# A minibinder against a tryptophan-bearing sheet in a MuSo1 regulator

A tryptophan on a β-strand near the target's C-terminus lay at the centre of this site. The target was the Cro/CI family transcriptional regulator of prophage MuSo1, from an unclassified Marinomonas, and the sequence used may be one domain of it.

Target sequence: MTLDSNSRDIAMYARGDSMEPTIYSGDSLVIDKTMSSVTSDGGIYVINYDGELFVQRVQKQFHGTVEITSDNKNYGDIVIPSSDLNTLRIIGRVVWSGHPMI

Starting minibinder, 77 residues: MTLKELIELLEEQKRNFTGEYESVELTNEEIEEFQKEVKEKGIDDIILKAVLKILEEAMKKHPEKEKSKLYFHFFKN

Folding the sequences together gives this model.
Amino acid sequence: MTLDSNSRDIAMYARGDSMEPTIYSGDSLVIDKTMSSVTSDGGIYVINYDGELFVQRVQKQFHGTVEITSDNKNYGDIVIPSSDLNTLRIIGRVVWSGHPMI
Amino acid sequence: MTLKELIELLEEQKRNFTGEYESVELTNEEIEEFQKEVKEKGIDDIILKAVLKILEEAMKKHPEKEKSKLYFHFFKN
Repeated sequence: MTLDSNSRDIAMYARGDSMEPTIYSGDSLVIDKTMSSVTSDGGIYVINYDGELFVQRVQKQFHGTVEITSDNKNYGDIVIPSSDLNTLRIIGRVVWSGHPMI
Repeated sequence: MTLKELIELLEEQKRNFTGEYESVELTNEEIEEFQKEVKEKGIDDIILKAVLKILEEAMKKHPEKEKSKLYFHFFKN
């Protein structure tokens, strides 16, 4: 379905398994584009990292460092020091996900 | 249930998120009626539209069932 380009929220589908069991591939996501700043409490974000889009858990840490984590324990974490933050852009925060029970 | 009740349910679950997945189940009749009502009234709630679209697709994939169920999760802001 075509996105509502005039909305502060957008809908998209998740791809991949890096956020299992929280988000499964094919899940519908609603993203709030007004929430483009990472907090110390963290959250699930759509990010552009080095030119590619990802859905990951992102948290601000000490000294301006940002940690990117996958809820799937088979994936490693990425720590971005403050000097490298130009490679990371926050698109928005995932506020809702849903999938059918078949 | 009614469309108003579904909207209220979603708003309550957004406010009272407990950290677990929630669910909603609608009959085929409800899914069809709610989609019609959303279109006629011009309702522009992206989460409600996503809920109904997922349930409609499930209904079409499994026409032998009289109800379709959605699991969903509001995330902390």

The binder's second strand paired with the target's strand, binder residues 69, 71, 73 and 75 making backbone hydrogen bonds to target Met101, His99, Ser97 and Val95, respectively. Between them, binder Phe72 and Phe74 rested on the tryptophan, target Trp96, as did Ile47, Ala50, Val51 and Ile54 from the binder's third helix.

All structures and binding effects here were computed, and none was checked by experiment. Each round made replacements in the best binder so far, called the parent.

## Round 1: Ile47Val + Leu70Tyr + Asn77Pro

Ile47Val + Leu70Tyr + Asn77Pro was predicted to weaken binding greatly. Val47 kept its helix contacts, and Tyr70 reached from the strand to target Trp96 and hydrogen-bonded to target Ser28. However, binder Ala50 and Ile54 came off the tryptophan, and the terminal proline lost target Met35. The bulky tyrosine may have displaced the helix, though its effect was not isolated.

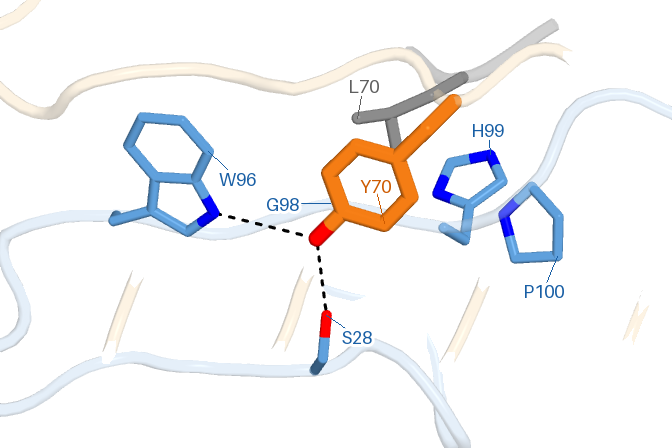
Leu70Tyr, with the old side chain gray, the new one orange, and target residues including Ser28, Trp96 and His99 blue. Here and below, any dashes link polar atoms that lie close in one sampled model; the text follows the consensus of the predictions, so the two can differ.

## Round 2: Lys65His + Phe72Ala

Predicted binding fell sharply with Lys65His + Phe72Ala, and the variant could not be placed reliably. Loop residue Lys65 had only grazed target Ile102, whereas Phe72 had lain against target Trp96. Cutting that ring back to a methyl group seemed the likelier cause.

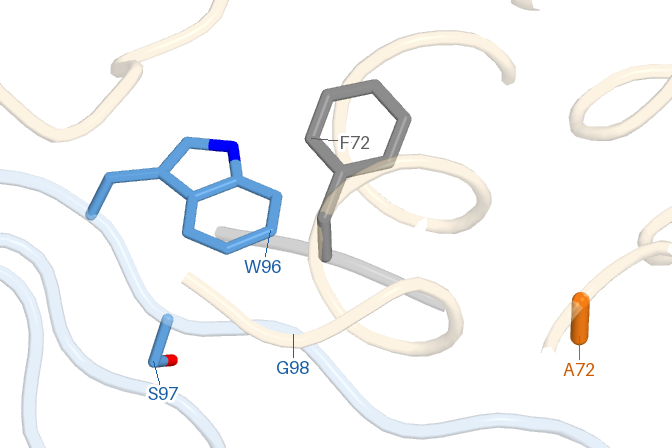
Phe72Ala overlaid on the parent's pose, beside target Trp96, Ser97 and Gly98.

## Round 3: Glu57Gln + Phe74Ala + Phe75Trp

Glu57Gln + Phe74Ala + Phe75Trp also weakened modelled binding substantially. Helix position 57 still just brushed target Tyr13. Trp75 lost target Ile23 but kept most of the old packing and hydrogen-bonded to target Ser97. Ala74 scarcely reached target Trp96, suggesting a cost to uncovering the indole.

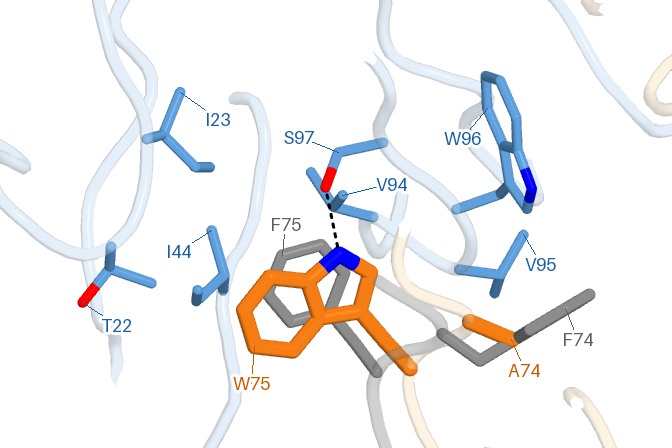
Phe75Trp and Phe74Ala near target Thr22, Ile44, Val95, Trp96 and Ser97.

## Round 4: Lys53Val + Phe72Tyr

Lys53Val + Phe72Tyr was predicted to strengthen binding, and it succeeded the starting design as parent. Tyr72 kept an aromatic ring on target Trp96. On the helix, Lys53 had hardly touched target Tyr13, while Val53 and neighbouring Ile54 now met target Met1. Either the new nonpolar contact or the added hydroxyl could have helped.

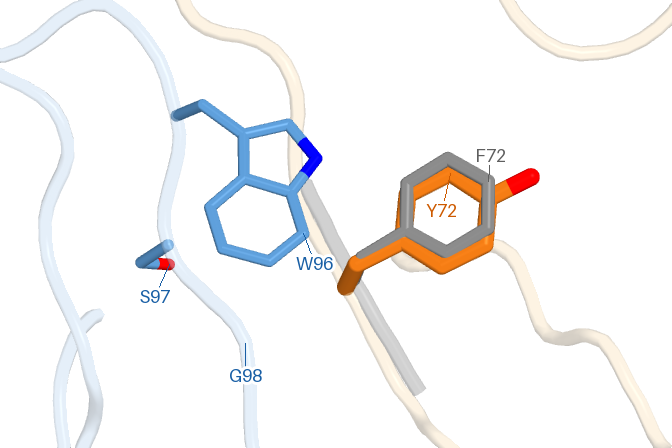
Phe72Tyr beside target Trp96, Ser97 and Gly98.

## Round 5: Tyr71Glu + Phe75Tyr

Computed binding strengthened with Tyr71Glu + Phe75Tyr, and both were carried forward. Each strand residue kept its backbone pairing and added a hydrogen bond, Glu71 to target His99 and Tyr75 to target Ser97. Tyr75 gave up target Ile23 but stayed against target Thr22, Ile44 and Val94 through Ser97. Supplying partners for the polar histidine and serine plausibly explained the gain, though the two contributions could not be separated.

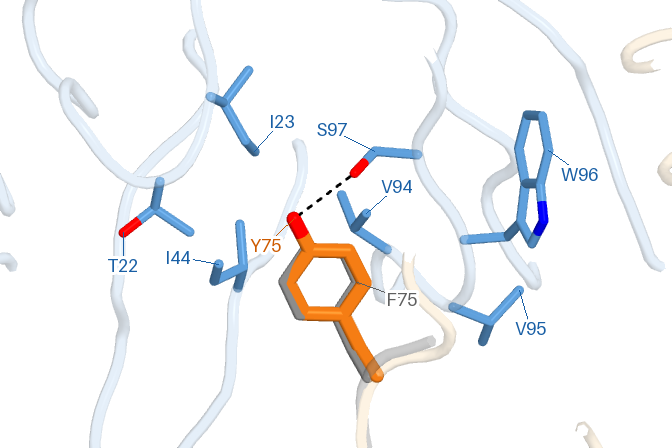
Phe75Tyr among target Thr22, Ile23, Ile44, Val95 and Ser97.

## Round 6: Asp44Asn + Lys69Val

Asp44Asn + Lys69Val left predicted binding essentially unchanged, so the parent stayed. Binder loop position 44 remained at the fringe of the target's N-terminal segment. Val69 paired with and leaned on target Met101 just as lysine had, suggesting that this contact did not need a positive charge.

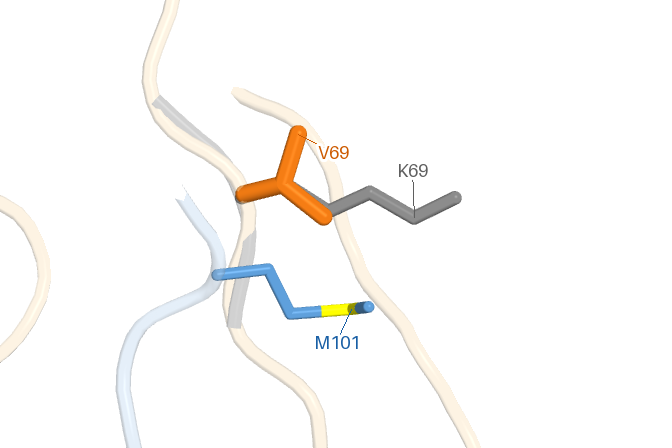
Lys69Val next to target Met101.

## Round 7: Asp44Ser + Tyr72Pro

With Asp44Ser + Tyr72Pro, binding was predicted to weaken severely, and no dependable complex emerged. Binder Asp44 had been peripheral, but Tyr72 had sat mid-strand on target Trp96. Proline lacks both an aromatic ring and a backbone NH, so it probably disturbed the packing and the strand together.

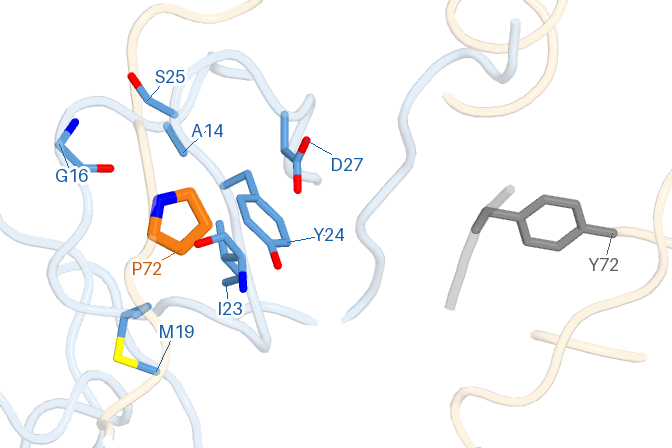
Tyr72Pro overlaid on the parent's pose, with target Met19, Ile23, Tyr24 and Asp27.

## Round 8: Val51Pro + Tyr72Phe

Val51Pro + Tyr72Phe weakened computed binding and was dropped. Both new residues still contacted target Trp96, so the contacts did not explain the loss. Proline may have strained the third helix, or removing the hydroxyl may have undone some of the gain from round 4.

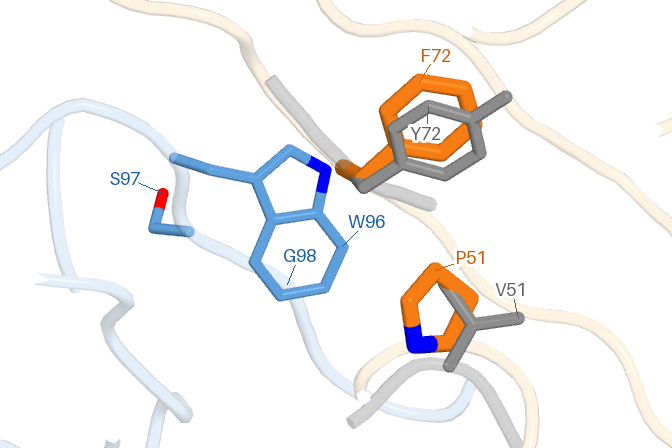
Tyr72Phe and Val51Pro near target Trp96, Ser97 and Gly98.

## Round 9: Val51Tyr + Glu71Trp + His73Asn

A large loss of predicted binding followed Val51Tyr + Glu71Trp + His73Asn. Tyr51 only skimmed target Trp96, where valine had fitted snugly, perhaps because the ring was too large for the space beneath the helix. Trp71 lost the side-chain hydrogen bond to target His99, and binder Ile46 left target Ala11. Backbone pairing survived at binder positions 71 and 73, which pointed to side-chain fit as the problem.

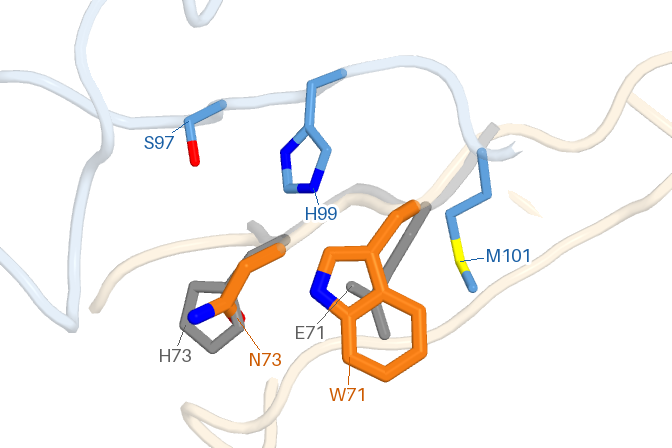
Glu71Trp and His73Asn opposite target Ser97, His99 and Met101.

## Round 10: Asp44His + Lys65His

Asp44His + Lys65His made no appreciable difference to modelled binding and was not kept. Asp44 had lightly touched target Ser5 and Asn6, and Lys65 target Ile102. Neither histidine found a lasting partner, so those glancing loop contacts apparently counted for little.

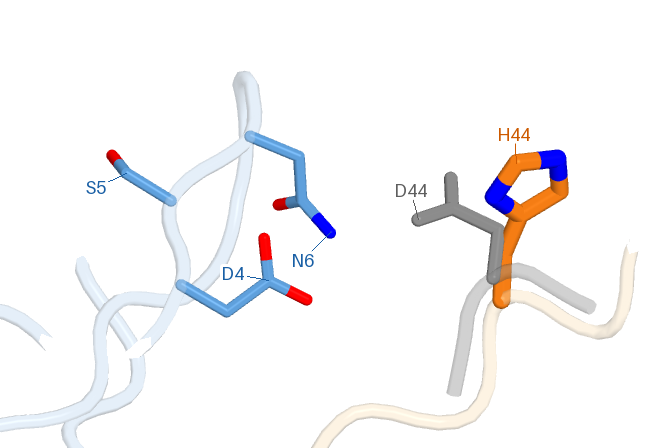
Asp44His near target Asp4, Ser5 and Asn6.

## Round 11: Ile54Tyr + Tyr72Ile

Ile54Tyr + Tyr72Ile was predicted to weaken binding drastically, leaving the binder's placement uncertain. Ile54 had nestled against target Ser28, Trp96 and Gly98 through Pro100, where a tyrosine might not fit. Ile72 meanwhile offered the tryptophan no flat face. The aliphatic and aromatic side chains apparently could not trade places.

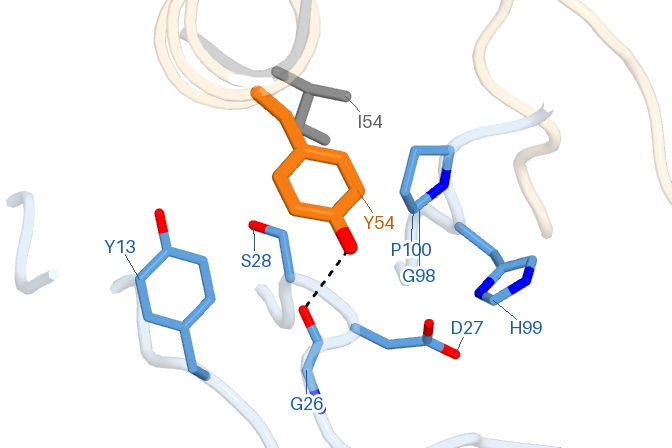
Ile54Tyr near target Tyr13, Ser28, Gly98 and Pro100.

## Round 12: Lys69Arg + Leu70Gln

Expected binding was much weaker with Lys69Arg + Leu70Gln, which gave no trustworthy binding geometry. Arginine conserved the charge and long chain of the lysine beside target Met101. Suspicion therefore fell on glutamine, which put a polar amide where Leu70 had made nonpolar contact with target Trp96.

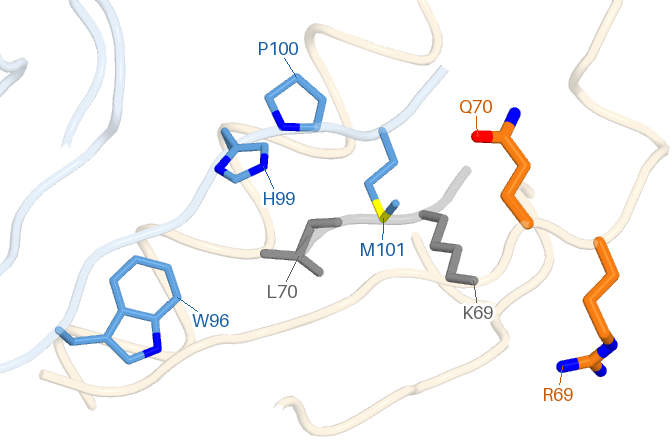
Leu70Gln and Lys69Arg overlaid on the parent's pose, with target Trp96, His99, Pro100 and Met101.

## Round 13: Glu57Asp + Glu71Lys + Tyr72Arg

Glu57Asp + Glu71Lys + Tyr72Arg sharply weakened predicted binding, and the complex could not be modelled with confidence. Glu57 had been marginal, near target Tyr13. Lys71 removed the carboxylate that bonded to target His99, and Arg72 substituted a charge for the ring on target Trp96. Either strand replacement could have accounted for the loss.

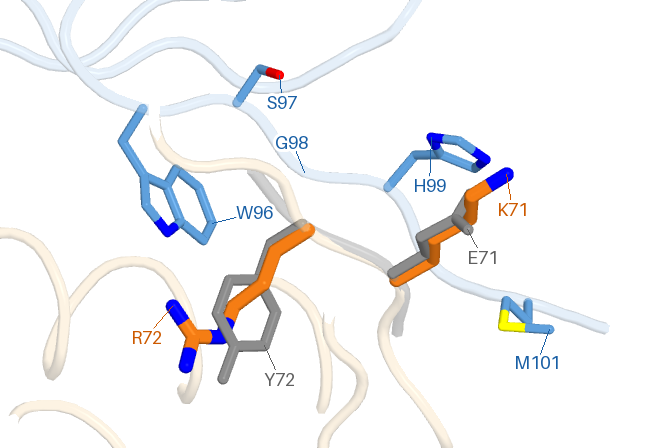
Glu71Lys and Tyr72Arg along target Trp96, His99 and Met101.

## Round 14: Asp44Asn + Tyr75Trp

Computed binding held about level with Asp44Asn + Tyr75Trp, and the parent was retained. Asn44 remained peripheral. Trp75 kept most of tyrosine's packing and a hydrogen bond to target Ser97, presumably through its indole NH. This tolerance made Phe74Ala the stronger suspect in round 3, although the parent had since changed.

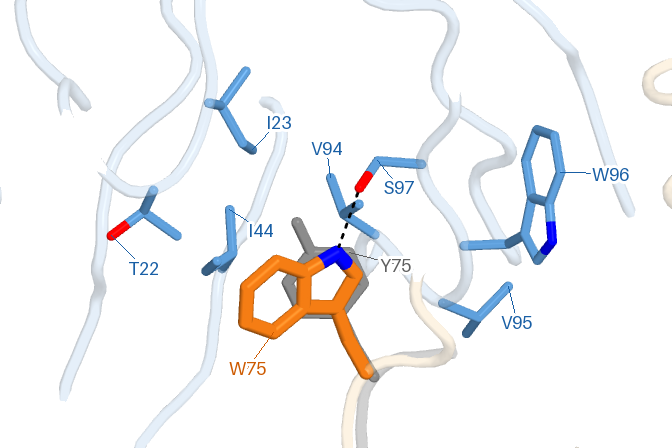
Tyr75Trp among target Thr22, Ile44, Val95 and Ser97.

## Round 15: Tyr21Ser + Tyr75Leu

Tyr21Ser + Tyr75Leu was predicted to weaken binding greatly and yielded no reliable arrangement. Loop residue Tyr21 had only brushed target Pro21 and Thr22. Leucine at binder position 75 could not hydrogen-bond to target Ser97 and probably filled the space by target Ile44 and Val95 less well than any of the aromatic rings.

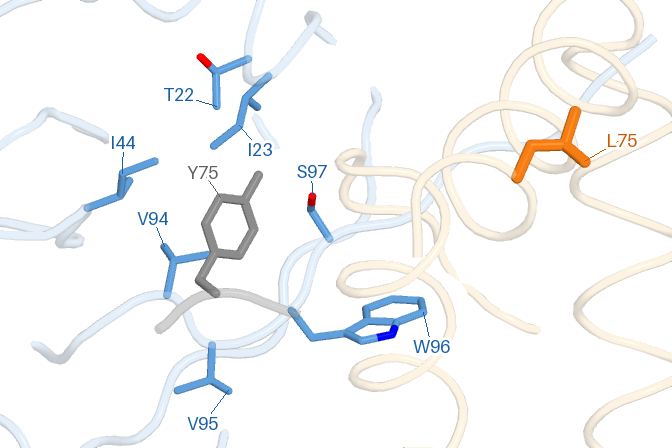
Tyr75Leu overlaid on the parent's pose, among target Thr22, Ile44, Val95 and Ser97.

## Round 16: Asp44Leu + Glu71Ala + Phe74Trp

Modelled binding dropped steeply with Asp44Leu + Glu71Ala + Phe74Trp, and the binder found no well-defined position. Ala71 could not reproduce glutamate's bond to target His99, while Trp74 may have crowded target Trp96, where phenylalanine had fitted. Leu44 also put a hydrophobic group on a peripheral loop. The cause remained unresolved.

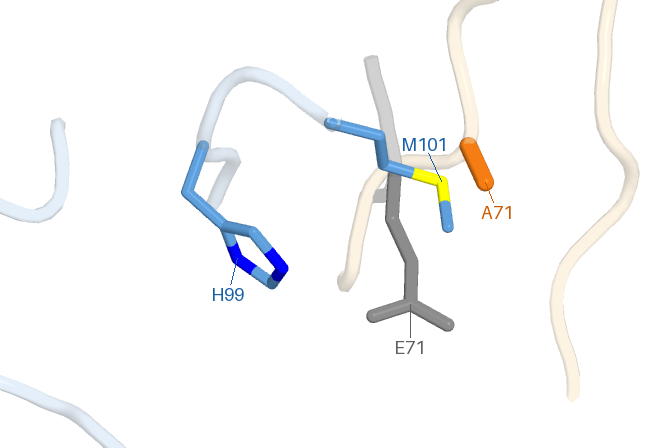
Glu71Ala overlaid on the parent's pose, beside target His99 and Met101.

## Round 17: Asp44Tyr + His62Ala + Tyr72Met

For Asp44Tyr + His62Ala + Tyr72Met, the prediction was far weaker binding, without a credible complex. Both loop residues had made only slight contact, Asp44 with target Ser5 and Asn6, and His62 with target Ile102. Flexible methionine was probably a poor substitute for a rigid ring on target Trp96, consistent with every other nonaromatic variant at binder position 72.

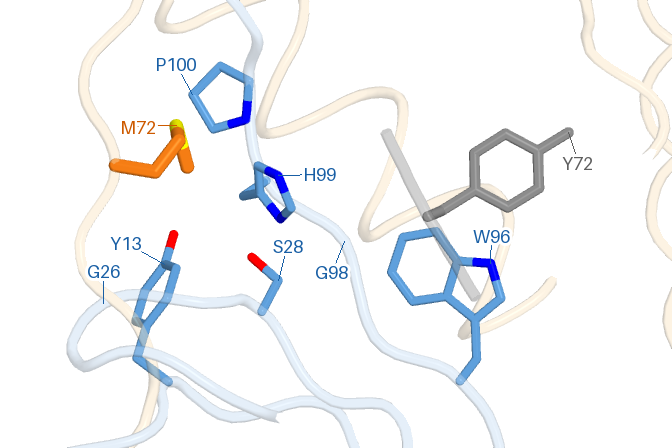
Tyr72Met overlaid on the parent's pose, with target Tyr13, Ser28, Trp96 and Gly98.

## Round 18: Val24Ile + Asp44Gly + Asn77Gln

Val24Ile + Asp44Gly + Asn77Gln was predicted to strengthen binding and became the parent. Gly44 made a backbone hydrogen bond to target Asn6, and nearby binder Ile46 exchanged target Ile10 for Val30. Glycine's conformational freedom may have let the loop approach more closely. Gln77 kept the contact with target Met35, and Ile24, in the first strand, had no persistent target contact, but neither could be excluded as a contributor.

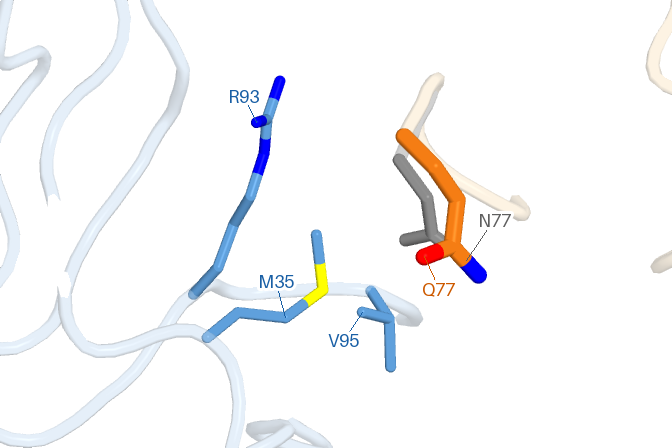
Asn77Gln near target Met35, Arg93 and Val95.

## The resulting design

The round 18 design was the best overall, with far stronger predicted binding than the start and a confidently modelled interface. It carried Val24Ile + Asp44Gly + Lys53Val + Tyr71Glu + Phe72Tyr + Phe75Tyr + Asn77Gln.

Final sequence: MTLKELIELLEEQKRNFTGEYESIELTNEEIEEFQKEVKEKGIGDIILKAVLVILEEAMKKHPEKEKSKLEYHFYKQ

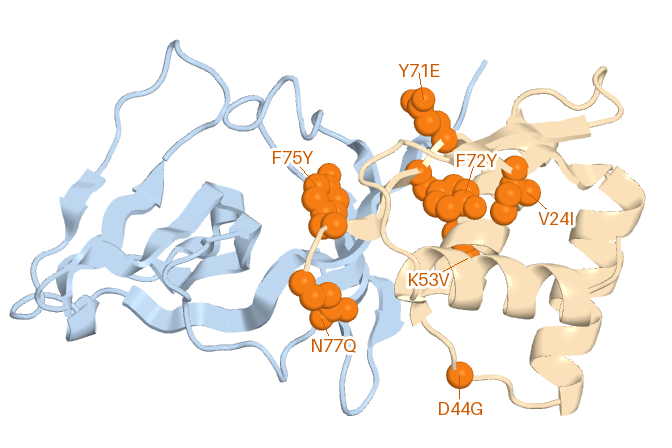
The whole final complex, with the target pale blue, the binder pale orange and side chains that differ from the start as orange spheres.

## What this target wants from a binder

The predictions favored a binder strand paired along target Val95 to Met101, working with a helix to enclose target Trp96. On the strand, that meant leucine at 70, an aromatic ring at 72 and phenylalanine at 74. On the helix, it meant aliphatic side chains at 47, 50, 51 and 54.

On the strand's other face, the models favored glutamate at 71 for target His99, and tyrosine or tryptophan at 75 to combine broad packing with a hydrogen bond to target Ser97. Binder positions 44, 65 and 69 tolerated some variation, with glycine at 44 accompanying an extra backbone bond.

The predictions argued against losing the rings at binder positions 72, 74 or 75, putting tyrosine at 51, 54 or 70, making 70 polar, or placing proline within the helix or strand. Since every replacement came with others, these preferences remained inferences from combinations.